# Reading a Toxin Surface: Sixteen Side Chains, Three Helices and a Tyrosine-Lined GrooveThe surface covered by this binder is mostly helical, with strand residues and the target's first few residues along one side. Two tyrosines offer broad aromatic faces, small alanines leave shallow spots between them, and lysines, an arginine and several acids ring the area with charge. The target is a RelE/ParE family toxin from Mucilaginibacter sp., the toxic half of a bacterial toxin-antitoxin pair. The binder is an 82-residue minibinder.

Target sequence: MAGRVILSAKAYADIDRIVEFNNNRNKSDIYSKKFIKSLYQQLKILENHKTVGIKIVEENIYVFIWDQYYIFYNLTGHDNVEISSIYHQKENVSR

Starting binder sequence: MSLKKIKKMKRELYKELAKRFPDNKEFFDKQVKLIKEDDDDIDDDELAEIQSKVEKQLKKMGVNPLDDPELMDFIIDLEASQ

Here is the predicted structure of the unmutated complex.
Amino acid sequence: MAGRVILSAKAYADIDRIVEFNNNRNKSDIYSKKFIKSLYQQLKILENHKTVGIKIVEENIYVFIWDQYYIFYNLTGHDNVEISSIYHQKENVSR
Amino acid sequence: MSLKKIKKMKRELYKELAKRFPDNKEFFDKQVKLIKEDDDDIDDDELAEIQSKVEKQLKKMGVNPLDDPELMDFIIDLEASQ
């Protein structure tokens, strides 16, 4: 039985953060559209290959690395993939 | 990032689903009504339950947004616009 990809509330907030940053910086939504399109292409890969990411065994969470982004996800019941968070690599450098 | 903004985005998406899938319009319209624009009466967990019901409904209908180019174009535009 094929499961689906589900974006958590946190994941939506992360997407919005990235979109707002890019739109404000570039005065355009061109990069944000490319980012979202590419992101959903990765979600399709995760839907079809649920264990392709690197598993962090003790936390029961997977990390999928794509371009300069980390996608954190877990496998929920009945083969669903829940995206828990999305980060750009440079976001974790500035604190 | 505000929960209100996510609620607004979800309402817009579910309204579009009601329009595109008129045989299931009543279901999607119900979900839109559950997500009120201006209140604090649902939290992240309640919104997640609505999202789960919508995903289950789409699966039952044989619809996967990731495989639907026109729906994906709508989602991309919705999420990219501020």

Nobody has measured any of this binding: structures and outcomes alike were computed.

In the starting model, three binder helices and their loops touched sixteen target residues. Binder helix 1 lay near the target's Y12 and D16. Helix 3 and the loop after it ran past the target's R4 towards K44. Helix 4 covered the target's Y40, I36 and K33. Each mutant below was built on the running best and compared with it.

## Binder Helix 4 against K33, I36 and K37

The first mutant combined three substitutions, M1→N, S2→R and I76→L. Its predicted affinity was far lower, and the running best stayed as it was. Binder M1 had packed against the target's A13 and D16, and binder I76 against K33, I36 and K37, while S2 had no steady contact. The model could not place the mutant reliably, so there were no new contacts to compare, and the three changes could not be told apart.

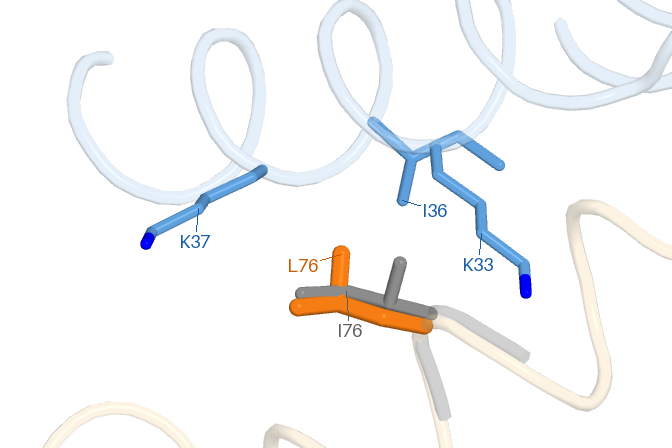
Close-up of I76→L, with the old side chain in gray, the new one in orange and target residues K33, I36 and K37 in blue. Dashes in these pictures mark polar contacts in a single prediction; the text counts only contacts that most of the models share.

The next mutant carried a single substitution, I76→A. It was predicted to be strongly deleterious and was not kept. Again no reliable placement emerged. Alanine is much smaller than isoleucine, so the likely reason is lost hydrophobic packing over the target's I36 and the neighbouring lysines.

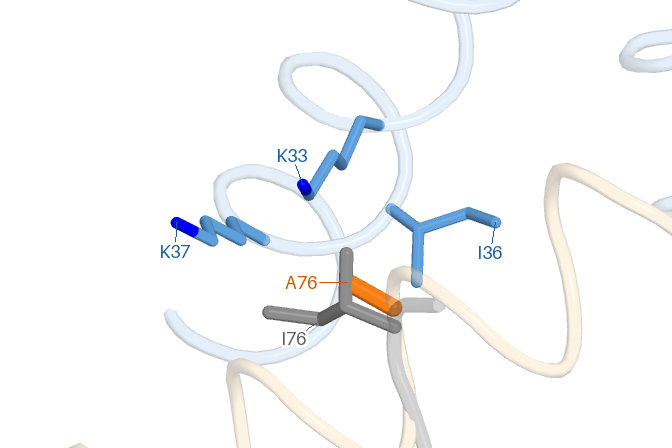
Close-up of I76→A beside target residues K33, I36 and K37.

Four residues along the same helix, A80→L was tried alone. Computed binding went down sharply, and the running best was unchanged. Binder A80 had sat against the target's S32 and K33, with its backbone hydrogen-bonded to N23. The mutant had no dependable pose. Leucine is bulkier than alanine, and this close spot probably had no room for it.

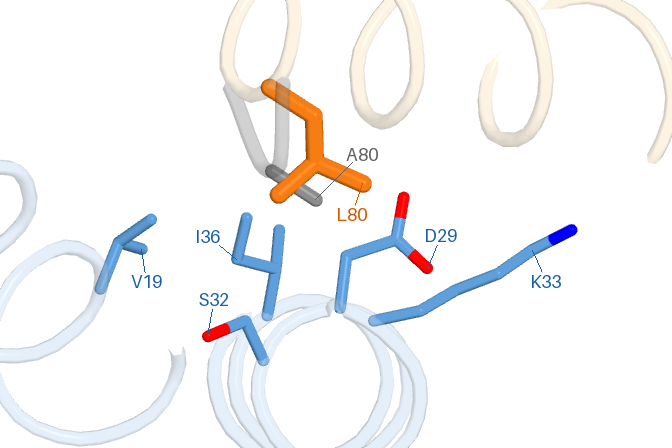
Close-up of A80→L, with target residues V19, D29, S32, K33 and I36 drawn.

## Binder Helix 3, R4 and Y12

On binder helix 3, the mutant L58→M came out neutral by the score, so it was not carried forward. Both side chains made only a glancing contact with the target's R4. One flexible hydrophobic residue had replaced another at the edge of the interface, which probably explains how little changed.

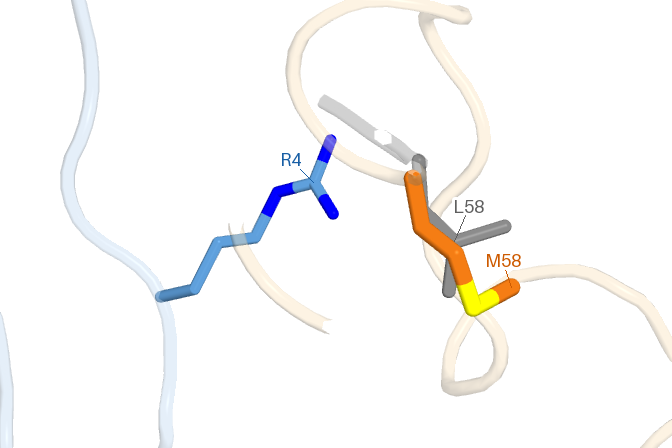
Close-up of L58→M beside target residue R4.

Then came E55→R, V63→R and M72→L together. The modelled interaction got far weaker, and the running best stood. Binder E55 had lightly touched the target's R4 and I6, V63 had hydrogen-bonded to R4 through its backbone, and M72 had packed on Y40. The mutant's pose could not be trusted. Two new arginines near the target's R4 would be expected to repel it, though the set does not show which substitution did the harm.

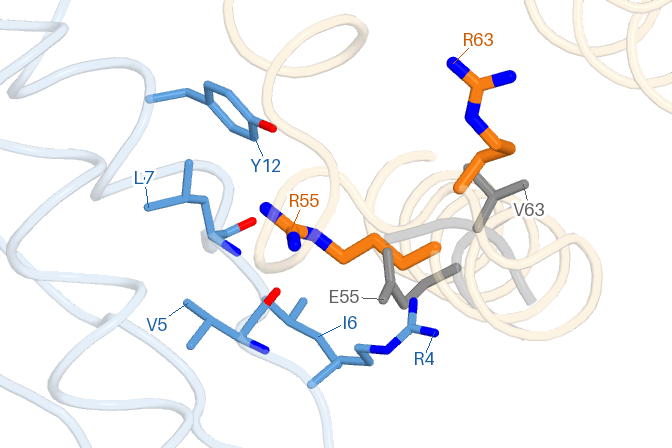
Close-up of E55→R and V63→R, laid onto the earlier design's pose, with target residues R4, V5, I6, L7 and Y12.

Another triple mutant joined K10→I, D44→E and Q51→E. It was far superior by the score, and all three substitutions entered the running best. Binder K10 had both hydrogen-bonded to and packed on the target's Y12; I10 kept only the packing. E44 now packed on A9, which D44 had merely grazed, and binder I6 gained contact with A9 too. Q51 had bonded to the backbone of L7 through its side chain, whereas E51 only skimmed L7 and Y12. A plausible reason is better hydrophobic contact around Y12 and A9, but the gain belongs to the set.

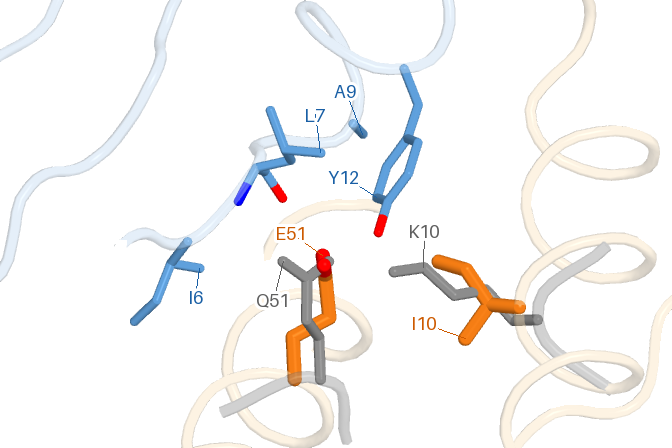
Close-up of Q51→E and K10→I, with target residues I6, L7, A9 and Y12.

## Around Y12 and A9

With E51 now in place, the next mutant brought I6→T, E51→W and Q82→M. Predicted affinity was far lower, and none was kept. Binder I6 had packed on the target's A9, Y12 and A13; T6 held nothing steadily. W51 did pack on Y12, but the whole pose shifted, and binder M1, K5 and M9 each lost packing. Threonine is smaller and more polar than isoleucine, so a weakened hydrophobic patch is a fair inference, though not an isolated one.

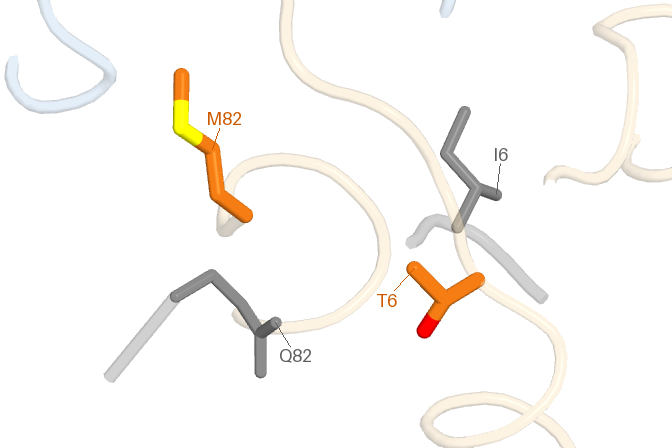
Close-up of I6→T and Q82→M, the old binder laid onto the new pose, with no target residue close enough to be drawn.

E51→Y was then tested alone. It was predicted to be deleterious, and the running best kept its glutamate. Y51 packed on the target's Y12, but binder I6 lost its packing on A9, and binder E55 its packing on R4. Tyrosine adds an aromatic ring and removes a negative charge; either the bulk or the missing charge could account for the loss.

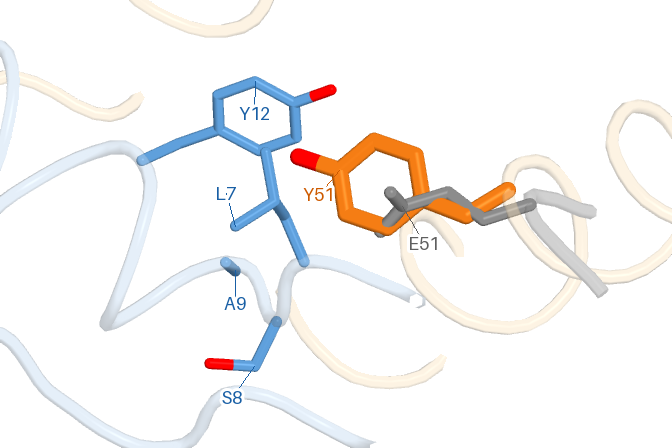
Close-up of E51→Y, with target residues L7, S8, A9 and Y12.

## From D16 across to K33 and Y40

Three substitutions at opposite ends of the interface followed: K5→L, D77→E and A80→D. The computed interaction became much weaker, and the running best did not move. Binder K5 had formed a salt bridge with the target's D16, and D77 one with K33, while A80 sat by S32 and K33. No reliable pose was returned. K5→L certainly removed a charge that could pair with D16, but the blame cannot be divided.

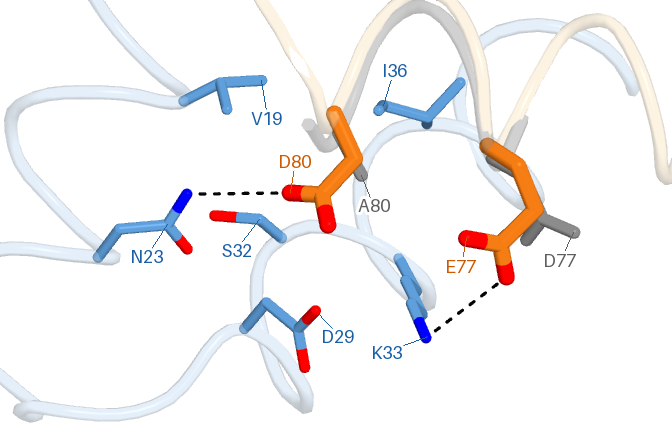
Close-up of A80→D and D77→E, with target residues V19, N23, D29, S32, K33 and I36.

Next, I10→K reversed an earlier change, alongside D29→E and E79→L. The mutant was far inferior by the score and was set aside. K10 regained its hydrogen bond to the target's Y12, and L79 packed on Y12, I36 and Y40 after E79's hydrogen bond to Y40 was gone. Residue 29 had no steady contact either way. Extra contacts clearly did not rescue the prediction. Returning a charged lysine to a hydrophobic contact may have cost more than its hydrogen bond repaid.

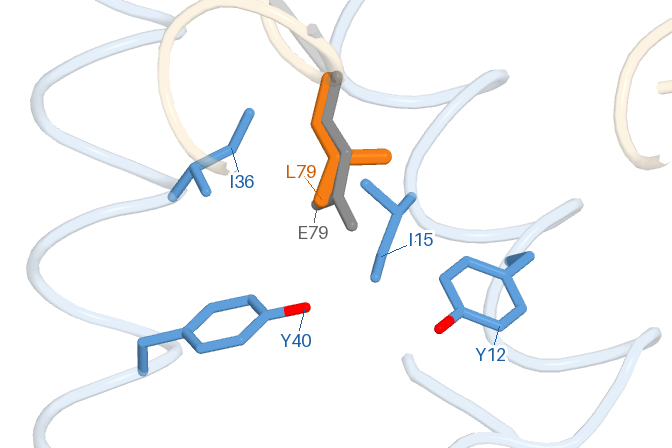
Close-up of E79→L, with target residues Y12, I15, I36 and Y40.

## The Middle of Binder Helix 3

S52→D was a lone substitution, and it was predicted to be neutral, so S52 remained. D52 lightly touched the target's I6 and N80, where S52 had touched nothing steadily. Elsewhere, binder K5 and I6 each lost a packing contact. Such a slight new contact probably offered little to gain.

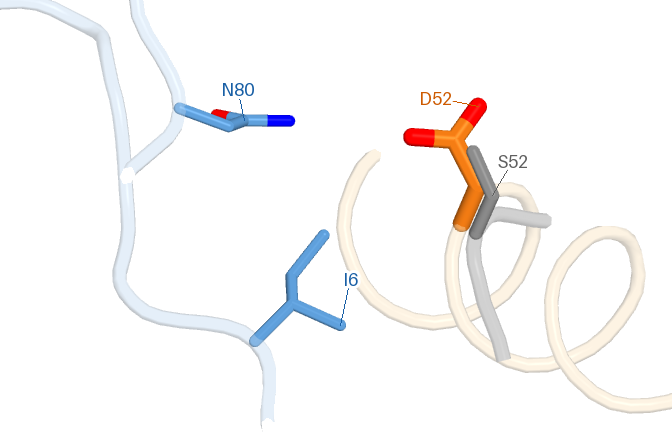
Close-up of S52→D, with target residues I6 and N80.

One position back, E51→N was tried alone. Computed binding went down, and E51 was retained. N51 still only brushed the target, now at I6 and L7, but binder E55 lost both its packing on R4 and its salt bridge with it. Asparagine is shorter and uncharged, so the missing negative charge is a reasonable suspect, as it was with tyrosine.

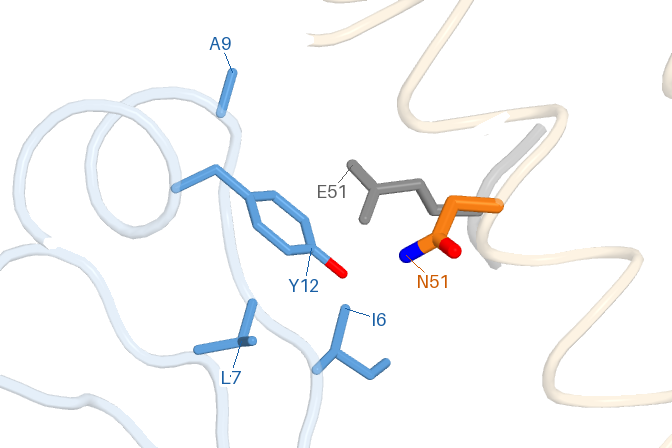
Close-up of E51→N, with target residues I6, L7, A9 and Y12.

The mutant K53→E also changed one residue. It was predicted to be beneficial, and E53 joined the running best. Neither side chain had a steady target contact, and the only recorded gain was distant: binder Q82 now packed on the target's D16. The contacts do not really explain the improvement. Swapping a positive for a negative charge may suit a target with many lysines, but that is only a guess.

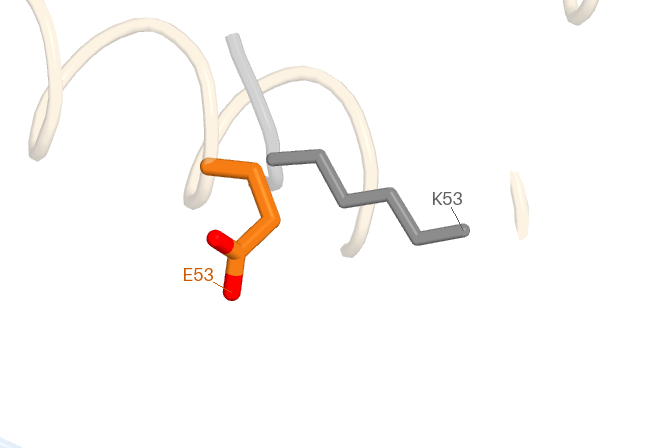
Close-up of K53→E, with no target residue close enough to be drawn.

## Y40, I36 and the Binder's Tail

The following mutant combined S52→D, I76→A and E79→M. Its modelled interaction was far weaker, and the running best held. D52 hydrogen-bonded to the target's N80, and M79 packed on Y12, I15, I36 and Y40 while losing the hydrogen bond to Y40. A76 kept contact with I36 and K37 but not K33. I76→A had been strongly deleterious by itself, so lost bulk there is the likeliest cause.

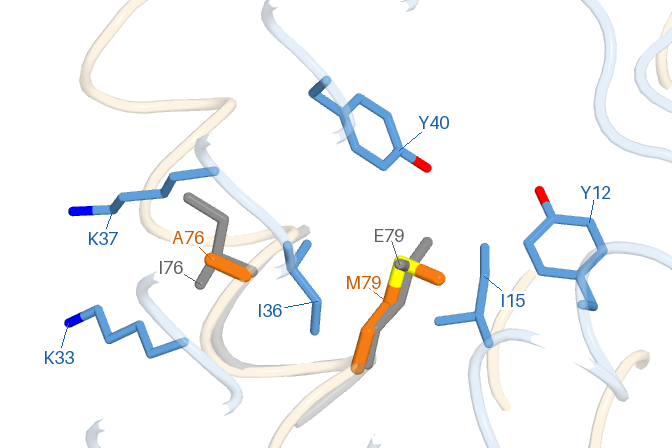
Close-up of E79→M and I76→A, with target residues Y12, I15, K33, I36, K37 and Y40.

E79→M returned with L17→Y and Q82→N. This time predicted affinity was essentially level, and nothing was carried forward. M79 made the same hydrophobic contacts and again lost the hydrogen bond to Y40. N82 only grazed the target's D16, V19, E20 and N23, and residue 17 touched nothing steadily. Added packing may have offset the lost polar contact at 79, though three changes were being weighed at once.

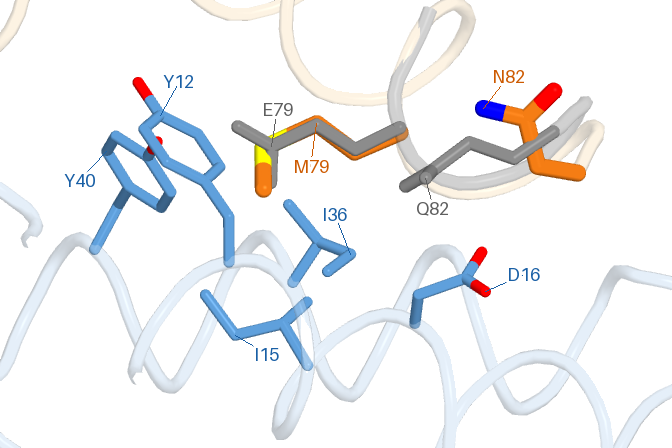
Close-up of E79→M and Q82→N, with target residues Y12, I15, D16, I36 and Y40.

Another mutant carried I10→V, E51→K and E55→R. It was predicted to be strongly deleterious, leaving the running best intact. The pose shifted. K51 and R55 both found salt bridges with the target's D16, yet V10 lost Y12, binder I6 lost A9 and Y12, and E55's salt bridge with R4 was gone. New charge pairs apparently did not make up for the old hydrophobic contacts and the R4 pairing, although the substitutions were not separated.

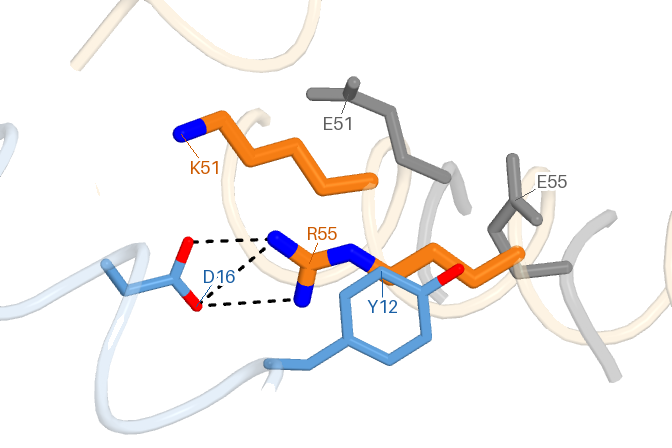
Close-up of E55→R and E51→K, the old binder laid onto the new pose, with target residues Y12 and D16.

## The Assembled Interface

The overall best was therefore the starting binder with K10→I, D44→E, Q51→E and K53→E. Its predicted affinity was far higher than the start's.

Final binder sequence: MSLKKIKKMIRELYKELAKRFPDNKEFFDKQVKLIKEDDDDIDEDELAEIESEVEKQLKKMGVNPLDDPELMDFIIDLEASQ

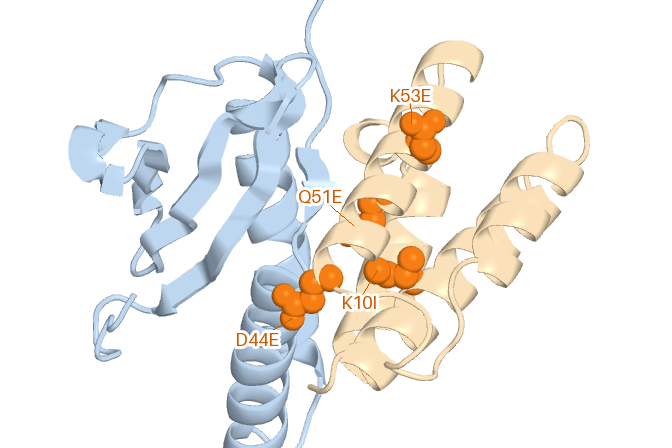
The whole final complex, with the target in pale blue, the binder in pale orange and the side chains that differ from the start as orange spheres.

## What This Target Wants from a Binder

The predictions favored a hydrophobic patch over the target's Y12 and A9, supplied by binder I6, M9 and I10. Threonine at 6, and lysine or valine at 10, appeared only in mutants that scored far worse, always with other changes, so those warnings are suggestive.

Near the target's R4, they favored acidic side chains. E55 paired with R4, and arginine at 55 featured in two strongly deleterious sets. At 51, glutamate outscored tyrosine and asparagine in single tests, so a negative charge looked better there than a ring or a neutral amide. E53 helped alone, for reasons the contacts leave open.

Over the target's K33, I36 and K37, binder position 76 needed a bulky hydrophobic residue: alanine failed alone by prediction, while leucine was never tested alone. Position 80 needed something small, since leucine there was strongly deleterious by itself. D77 and D67 supplied negative charges for the target's K33 and K44. M72 and I75 covered Y40, and position 79 seemed able to accept methionine in one combination.

The advice, as far as these predictions go, is to keep the hydrophobic patches filled, set acids opposite the target's basic residues, leave A80 small, and avoid trading established packing for new contacts simply because there are more of them.